Student: The target is the type VII secretion system protein ESAT-6 from Thermomonosporaceae, possibly just one domain of it: MSTYPPSPGTLRSPSDPPPAGDTQRPNPEYADLYQAYQRAFESAHTLEKALDPPVRTAGDAWVGPAARGWQNDLETQRGELKKAATQILWDIYGALSKVPPFIPK

The starting design is a 67-residue minibinder: MRKKRAEEVVKAFEKEADKVVAVRIAEFMKEAKKVGVSIRHVLRLLKVVNKIRRLLYQQRHFIRRDR

Computed backbone of the complex, before any changes:
Amino acid sequence: MSTYPPSPGTLRSPSDPPPAGDTQRPNPEYADLYQAYQRAFESAHTLEKALDPPVRTAGDAWVGPAARGWQNDLETQRGELKKAATQILWDIYGALSKVPPFIPK
Amino acid sequence: MRKKRAEEVVKAFEKEADKVVAVRIAEFMKEAKKVGVSIRHVLRLLKVVNKIRRLLYQQRHFIRRDR
Repeated sequence: MSTYPPSPGTLRSPSDPPPAGDTQRPNPEYADLYQAYQRAFESAHTLEKALDPPVRTAGDAWVGPAARGWQNDLETQRGELKKAATQILWDIYGALSKVPPFIPK
Repeated sequence: MRKKRAEEVVKAFEKEADKVVAVRIAEFMKEAKKVGVSIRHVLRLLKVVNKIRRLLYQQRHFIRRDR
């Protein structure tokens, strides 16, 4: 199951040689979108992981059912965060996919 | 000693989680804004972020309770 769209590394980079050599150049619009996608993709992974496991190391500090309820709520919201970020990544990927990576000089 | 160590863990967690979430959201939104992504998806993200920040604010009361 693919939750995220294709990673930037699997896409044509603006730094790749143009397929038609001397008659093409990188499209600036694509380059801007590609950079935005690279940064957003990295940020989404980092954001998802930001709530990884200081919760494990706080175990001695937790007490009772209210603390367990809080932990469950946080875990639930971490999942919702991933879903929300993933929708935005698909929006960006869709915009990028509509733009040619290279254009005539 | 154990209580003191637990308090240190809580403080580190609060500082790191809140800071990282705020920074990563700002970075993510900056890139999303350049592209003109769905406003509905942006609002969904912001609602989740607000719930997470409220939960992180609340944890001080749960971690410090003695049981």

Tutor: The structures are computed models, and the effects on binding are computational predictions from them, untested by experiment.

Student: How does the binder fare with Glu7Lys/His41Asn/Val48Ile?

Tutor: It ranks about level with the starting design, which remains our reference. Binder position 7 has no steady target contact either way, Asn41 keeps the hydrogen bond to target Asp91, and Ile48 lies against target Glu80 and Leu81 as valine did. The pose shifts, moving binder Phe13 from target Pro54 and Trp70 to Leu47 and Leu51.

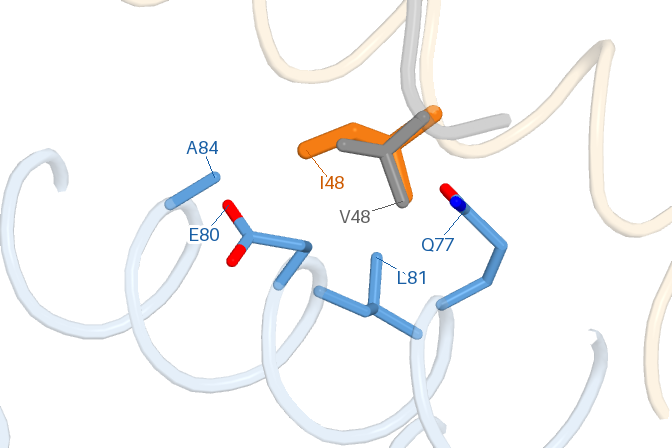
Val48Ile is shown with the old side chain gray, the new one orange, and target Gln77, Glu80, Leu81 and Ala84 blue. In every panel, a dashed line is a polar contact in that particular model; the discussion ignores those that don't recur across predictions.

Student: What about Glu31Pro/Ala32Pro/Leu45Val?

Tutor: This candidate ranks far lower, with no reliable placement on the target. In the reference, binder Glu31 forms a salt bridge with target Arg39, and binder Leu45 rests on target Ala84 and Ile88. Consecutive prolines probably break the binder's first helix, though shortening residue 45 may also contribute.

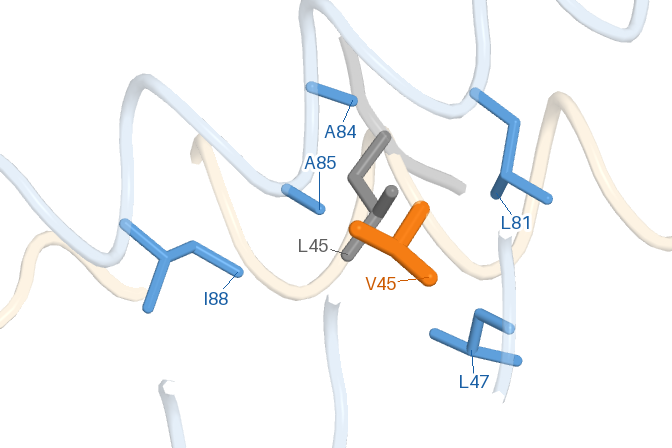
Leu45Val appears among target Leu47, Leu81, Ala84, Ala85 and Ile88.

Student: What does Val48Gln/Lys51Asn do?

Tutor: Predicted binding is weaker. On the binder's second helix, Gln48 still meets target Glu80 and Leu81, and Asn51 adds a hydrogen bond to target Gln77. Placing a polar amide against that leucine may cost more than the bond returns, but neither mutation appears alone.

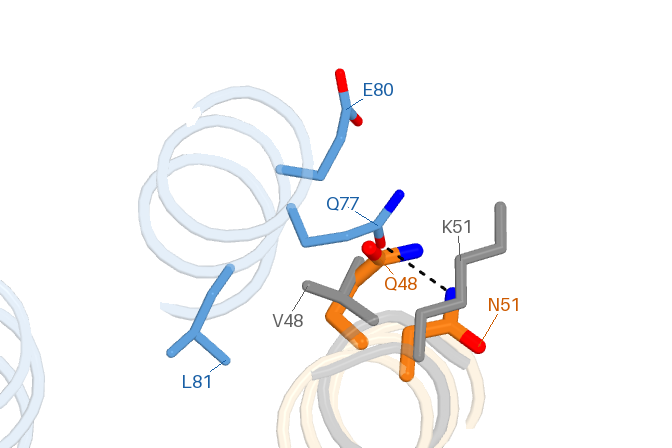
Val48Gln/Lys51Asn is drawn beside target Gln77, Glu80 and Leu81.

Student: And Ile25Leu/Gln58Leu?

Tutor: The pair is predicted to be harmless but no help, so the reference stays. Binder residue 25 loosens its contact with target Leu47, and residue 58 loses a faint touch on target Trp70. Neither contact seems decisive.

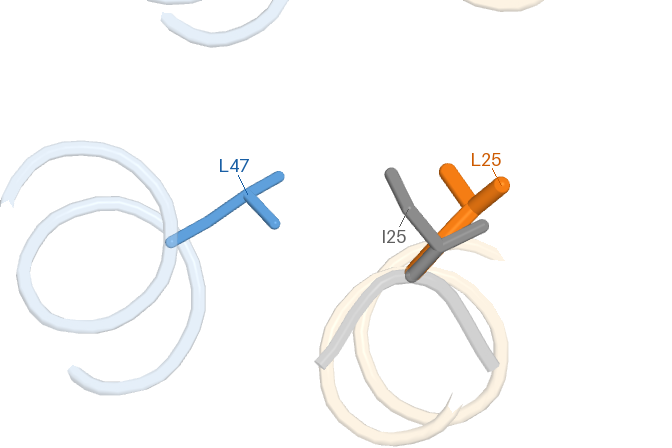
Ile25Leu is shown next to target Leu47.

Student: What happens with Arg5His/Arg67His?

Tutor: The ranking hardly moves, and neither mutation is kept. Both arginines lie near the binder's ends without steady target contacts, and of their replacements only His5 brushes the target, at Ala61.

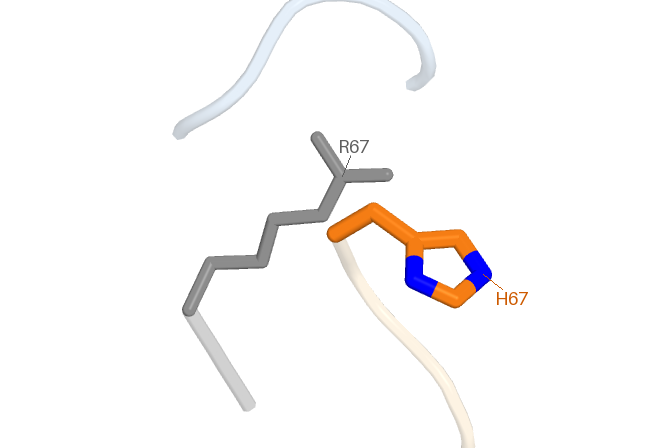
Arg67His is shown with the old binder overlaid on the new pose and no target residue close enough to draw.

Student: How about Arg2Pro/Ala32Arg/Ile52Asn?

Tutor: It is predicted to be very harmful, and no dependable complex emerges. In the reference, binder Ala32 grazes target Ile88 and Ile92, while binder Ile52 nestles against target Leu51, Gln77 and Leu81. A bulky charge and a polar amide probably suit these largely hydrophobic spots poorly, although the proline's share cannot be separated out.

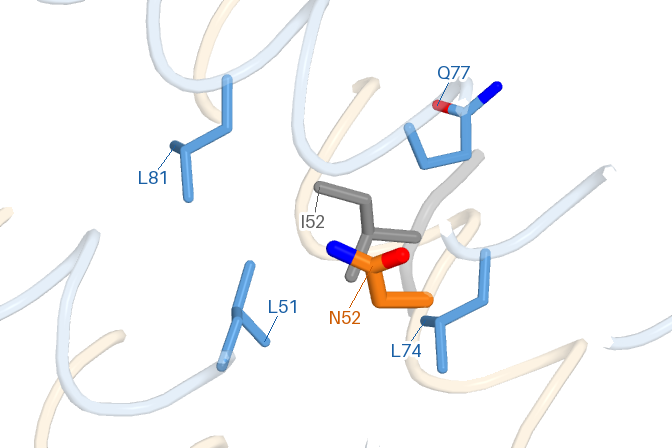
Ile52Asn appears with target Leu51, Leu74, Gln77 and Leu81.

Student: What does Glu31Ile do alone?

Tutor: It is predicted to bind more tightly and becomes the reference. The glutamate touched target Ala36 and paired with Arg39. Isoleucine gives up that salt bridge but lies against target Arg39, Ala40 and Ile92, suggesting that nonpolar packing is worth more here. Nearby, binder Arg24 gains a hydrogen bond to target Ser43.

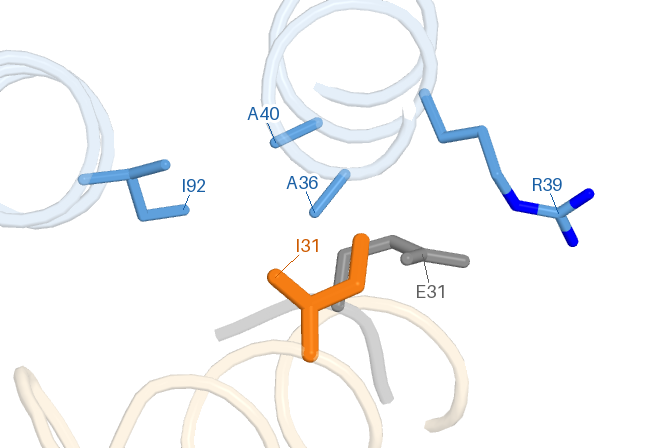
Glu31Ile is drawn with target Ala36, Arg39, Ala40 and Ile92.

Student: And adding Leu45Phe?

Tutor: Predicted binding is about the same, so leucine stays. In the current reference it contacts target Leu47, Leu81 and Ala84, and the phenylalanine ring also reaches Ala85 and Ile88. There seems to be room for a larger hydrophobe, but losses elsewhere, including binder Arg24's hydrogen bond, may offset the gain.

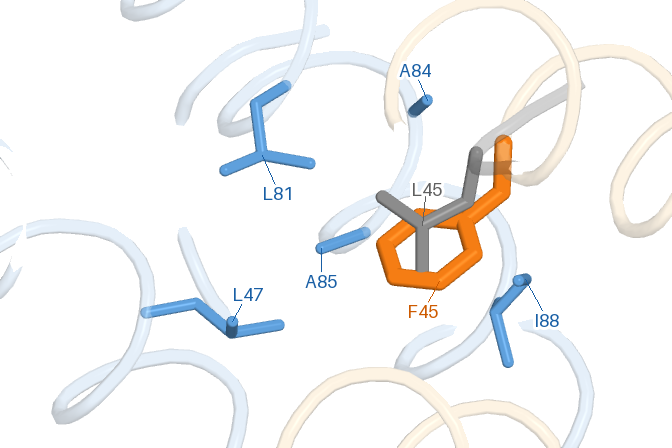
Leu45Phe sits among target Leu47, Leu81, Ala84, Ala85 and Ile88.

Student: What comes of Glu27Arg/Leu56Val?

Tutor: Predicted binding is much weaker. Binder Glu27 has a salt bridge to target Arg39 and a hydrogen bond to Ser43. Arginine loses both and brings like charges together, a plausible cause of the drop. The shorter Val56 also retains only a light touch on target Trp70.

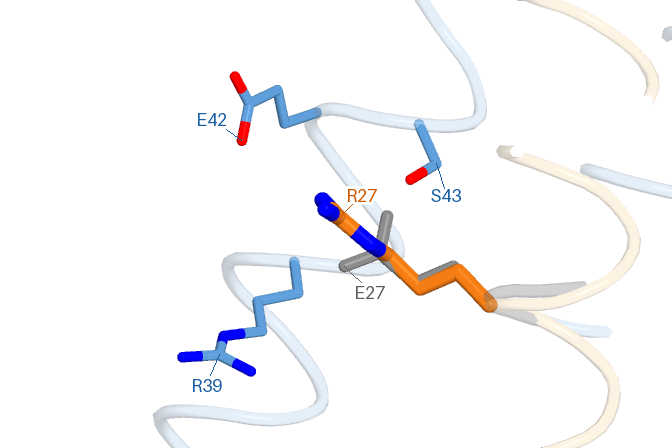
Glu27Arg is shown near target Arg39, Glu42 and Ser43.

Student: Where does Phe28Ile/Leu45Val land?

Tutor: It ranks lower than the reference. Binder residue 28 loses target Ala40 and Ala44, and residue 45 no longer reaches target Leu47. Alanines leave hollows on a helix surface, and these smaller replacements probably fill the space less well.

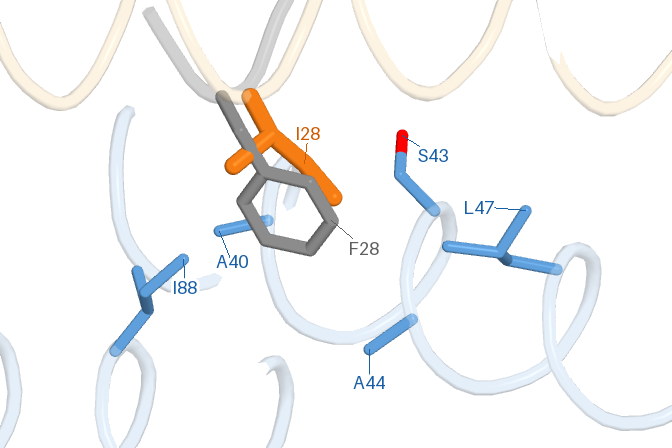
Phe28Ile appears with target Ala40, Ser43, Ala44, Leu47 and Ile88.

Student: What about Arg44Met?

Tutor: This mutation is predicted to be harmful. The binder's arginine forms a salt bridge with target Glu80, whereas methionine merely skims target Ala84 and Gln87. Unlike at position 31, removing the charge seems to buy almost no packing in exchange.

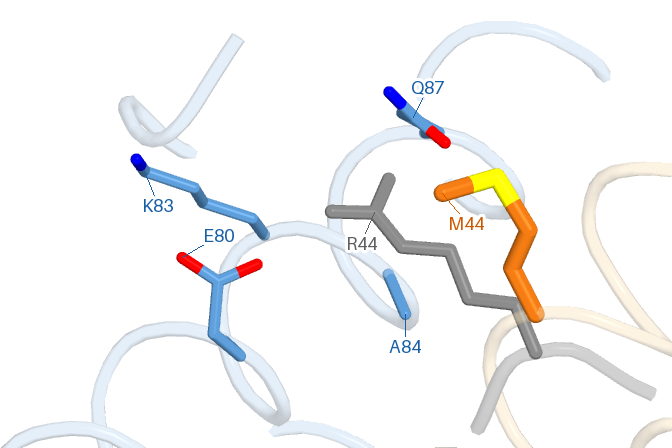
Arg44Met is drawn beside target Glu80, Lys83, Ala84 and Gln87.

Student: How does Glu27Pro/Leu45Ala compare?

Tutor: It ranks far lower, and its position on the target is uncertain. Proline removes the charge that pairs with target Arg39 and probably distorts the first helix. Alanine lacks most of the side chain that reaches target Leu47 and Leu81, so either mutation could be responsible.

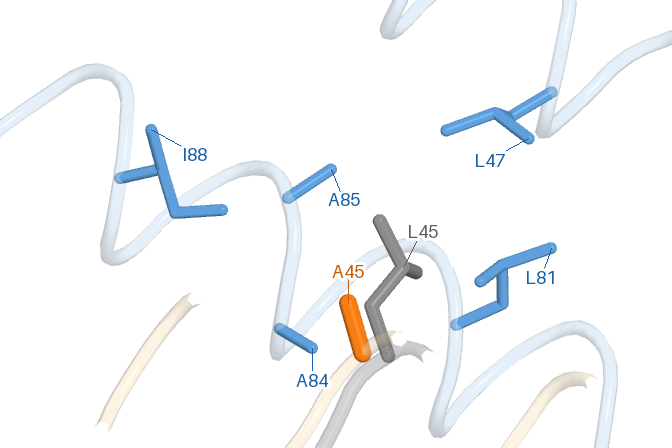
Leu45Ala is shown with target Leu47, Leu81, Ala84, Ala85 and Ile88.

Student: And Leu45His/Leu55Gln?

Tutor: The pair is predicted to be very harmful, leaving no trustworthy bound model. Histidine is polar, so it may fit a hydrophobic patch less well than phenylalanine. However, binder Leu55, which rests on target Asp73 and shares a backbone hydrogen bond with Trp70, changes too.

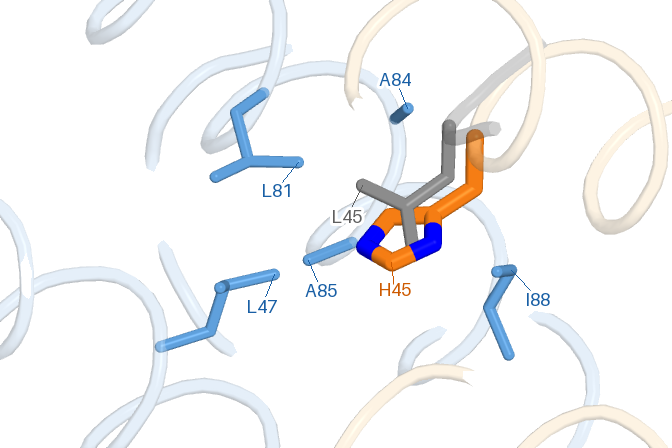
Leu45His appears amid target Leu47, Leu81, Ala84, Ala85 and Ile88.

Student: What is the effect of Ala6Met/Val21Ile/His41Asn?

Tutor: Predicted binding is stronger, and all three join Glu31Ile in the reference. Binder Met6 reaches target Trp70, where alanine had no steady contact, and Ile21 adds target Leu51 to valine's contact with Leu47. Asn41 keeps histidine's contacts, including the hydrogen bond to target Asp91. The added hydrophobic packing is the likelier explanation, though no mutation is isolated.

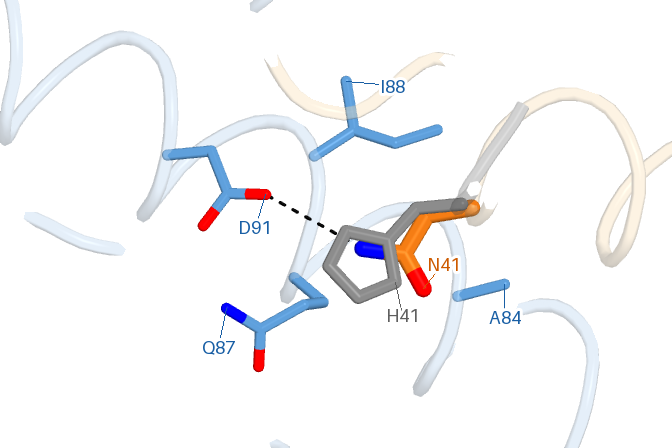
His41Asn is drawn with target Ala84, Gln87, Ile88 and Asp91.

Student: How does Arg5Asp/Ile31Met/Gln59Ile do?

Tutor: It is predicted to bind much more weakly. Binder residue 5 loses its contact with target Asp60, which may repel the new aspartate. Met31 trades target Arg39 and Ala40 for Ala36, while Ile59 keeps target Trp70 and adds Trp62. Binder Ser38 also loses its hydrogen bond to target Asp91. These contacts do not single out a cause for so large a drop.

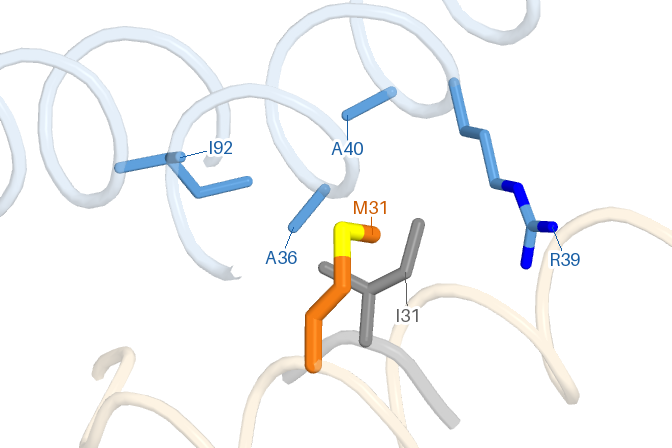
Ile31Met is shown beside target Ala36, Arg39, Ala40 and Ile92.

Student: What about Ala12Ile/Arg24Glu?

Tutor: This candidate ranks higher and becomes the reference. Binder Ala12 had no steady contact, but isoleucine settles against target Pro53, Pro54 and Thr57. Glu24 keeps the hydrogen bond to target Ser43, touches Leu47 and adds a salt bridge to Arg39. Both the wider packing and the better charge match may help.

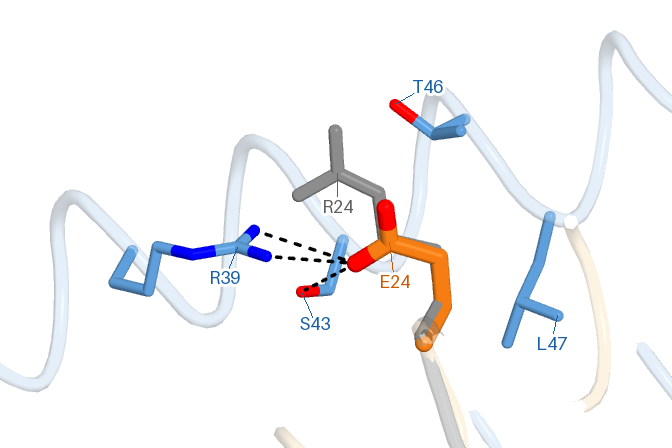
Arg24Glu appears with target Arg39, Ser43, Thr46 and Leu47.

Student: Which design is best overall?

Tutor: The one carrying Ala6Met/Ala12Ile/Val21Ile/Arg24Glu/Glu31Ile/His41Asn ranks far higher than the start, and its interface is confidently modeled. Its sequence is: MRKKRMEEVVKIFEKEADKVIAVEIAEFMKIAKKVGVSIRNVLRLLKVVNKIRRLLYQQRHFIRRDR

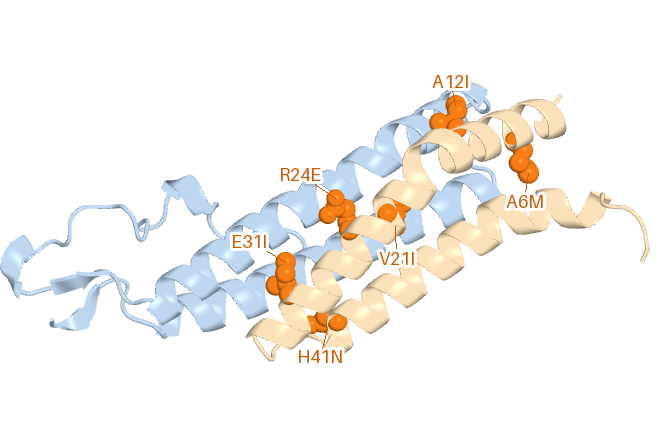
The whole final complex shows the target in pale blue, the binder in pale orange, and side chains that differ from the start as orange spheres.

Student: So what does this target want from a binder?

Tutor: The predictions favor two unbroken helices presenting a long hydrophobic face. At its center, binder Phe28 and Leu45 both meet target Leu47 and Ile88, and large nonpolar side chains seem best, with phenylalanine also tolerated at 45. Binder Ile31, against target Arg39 and Ala40, is the only gain traced to a single mutation. Binder Met6, Ile12 and Ile21 extend the face over target Trp70, Pro54 and Leu51, though each arrives alongside other mutations.

Around that face, the models favor matched polar partners: binder Glu24 and Glu27 for target Arg39, binder Arg44 for target Glu80, and hydrogen bonds from binder Ser38 and either asparagine or histidine at 41 to target Asp91.

They disfavor losing the salt bridge at binder position 44. Judging from combined mutations, they also argue against prolines in mid-helix, a positive charge at 27, smaller side chains at 28 and 45, and polar ones at 32, 45, 48 and 52.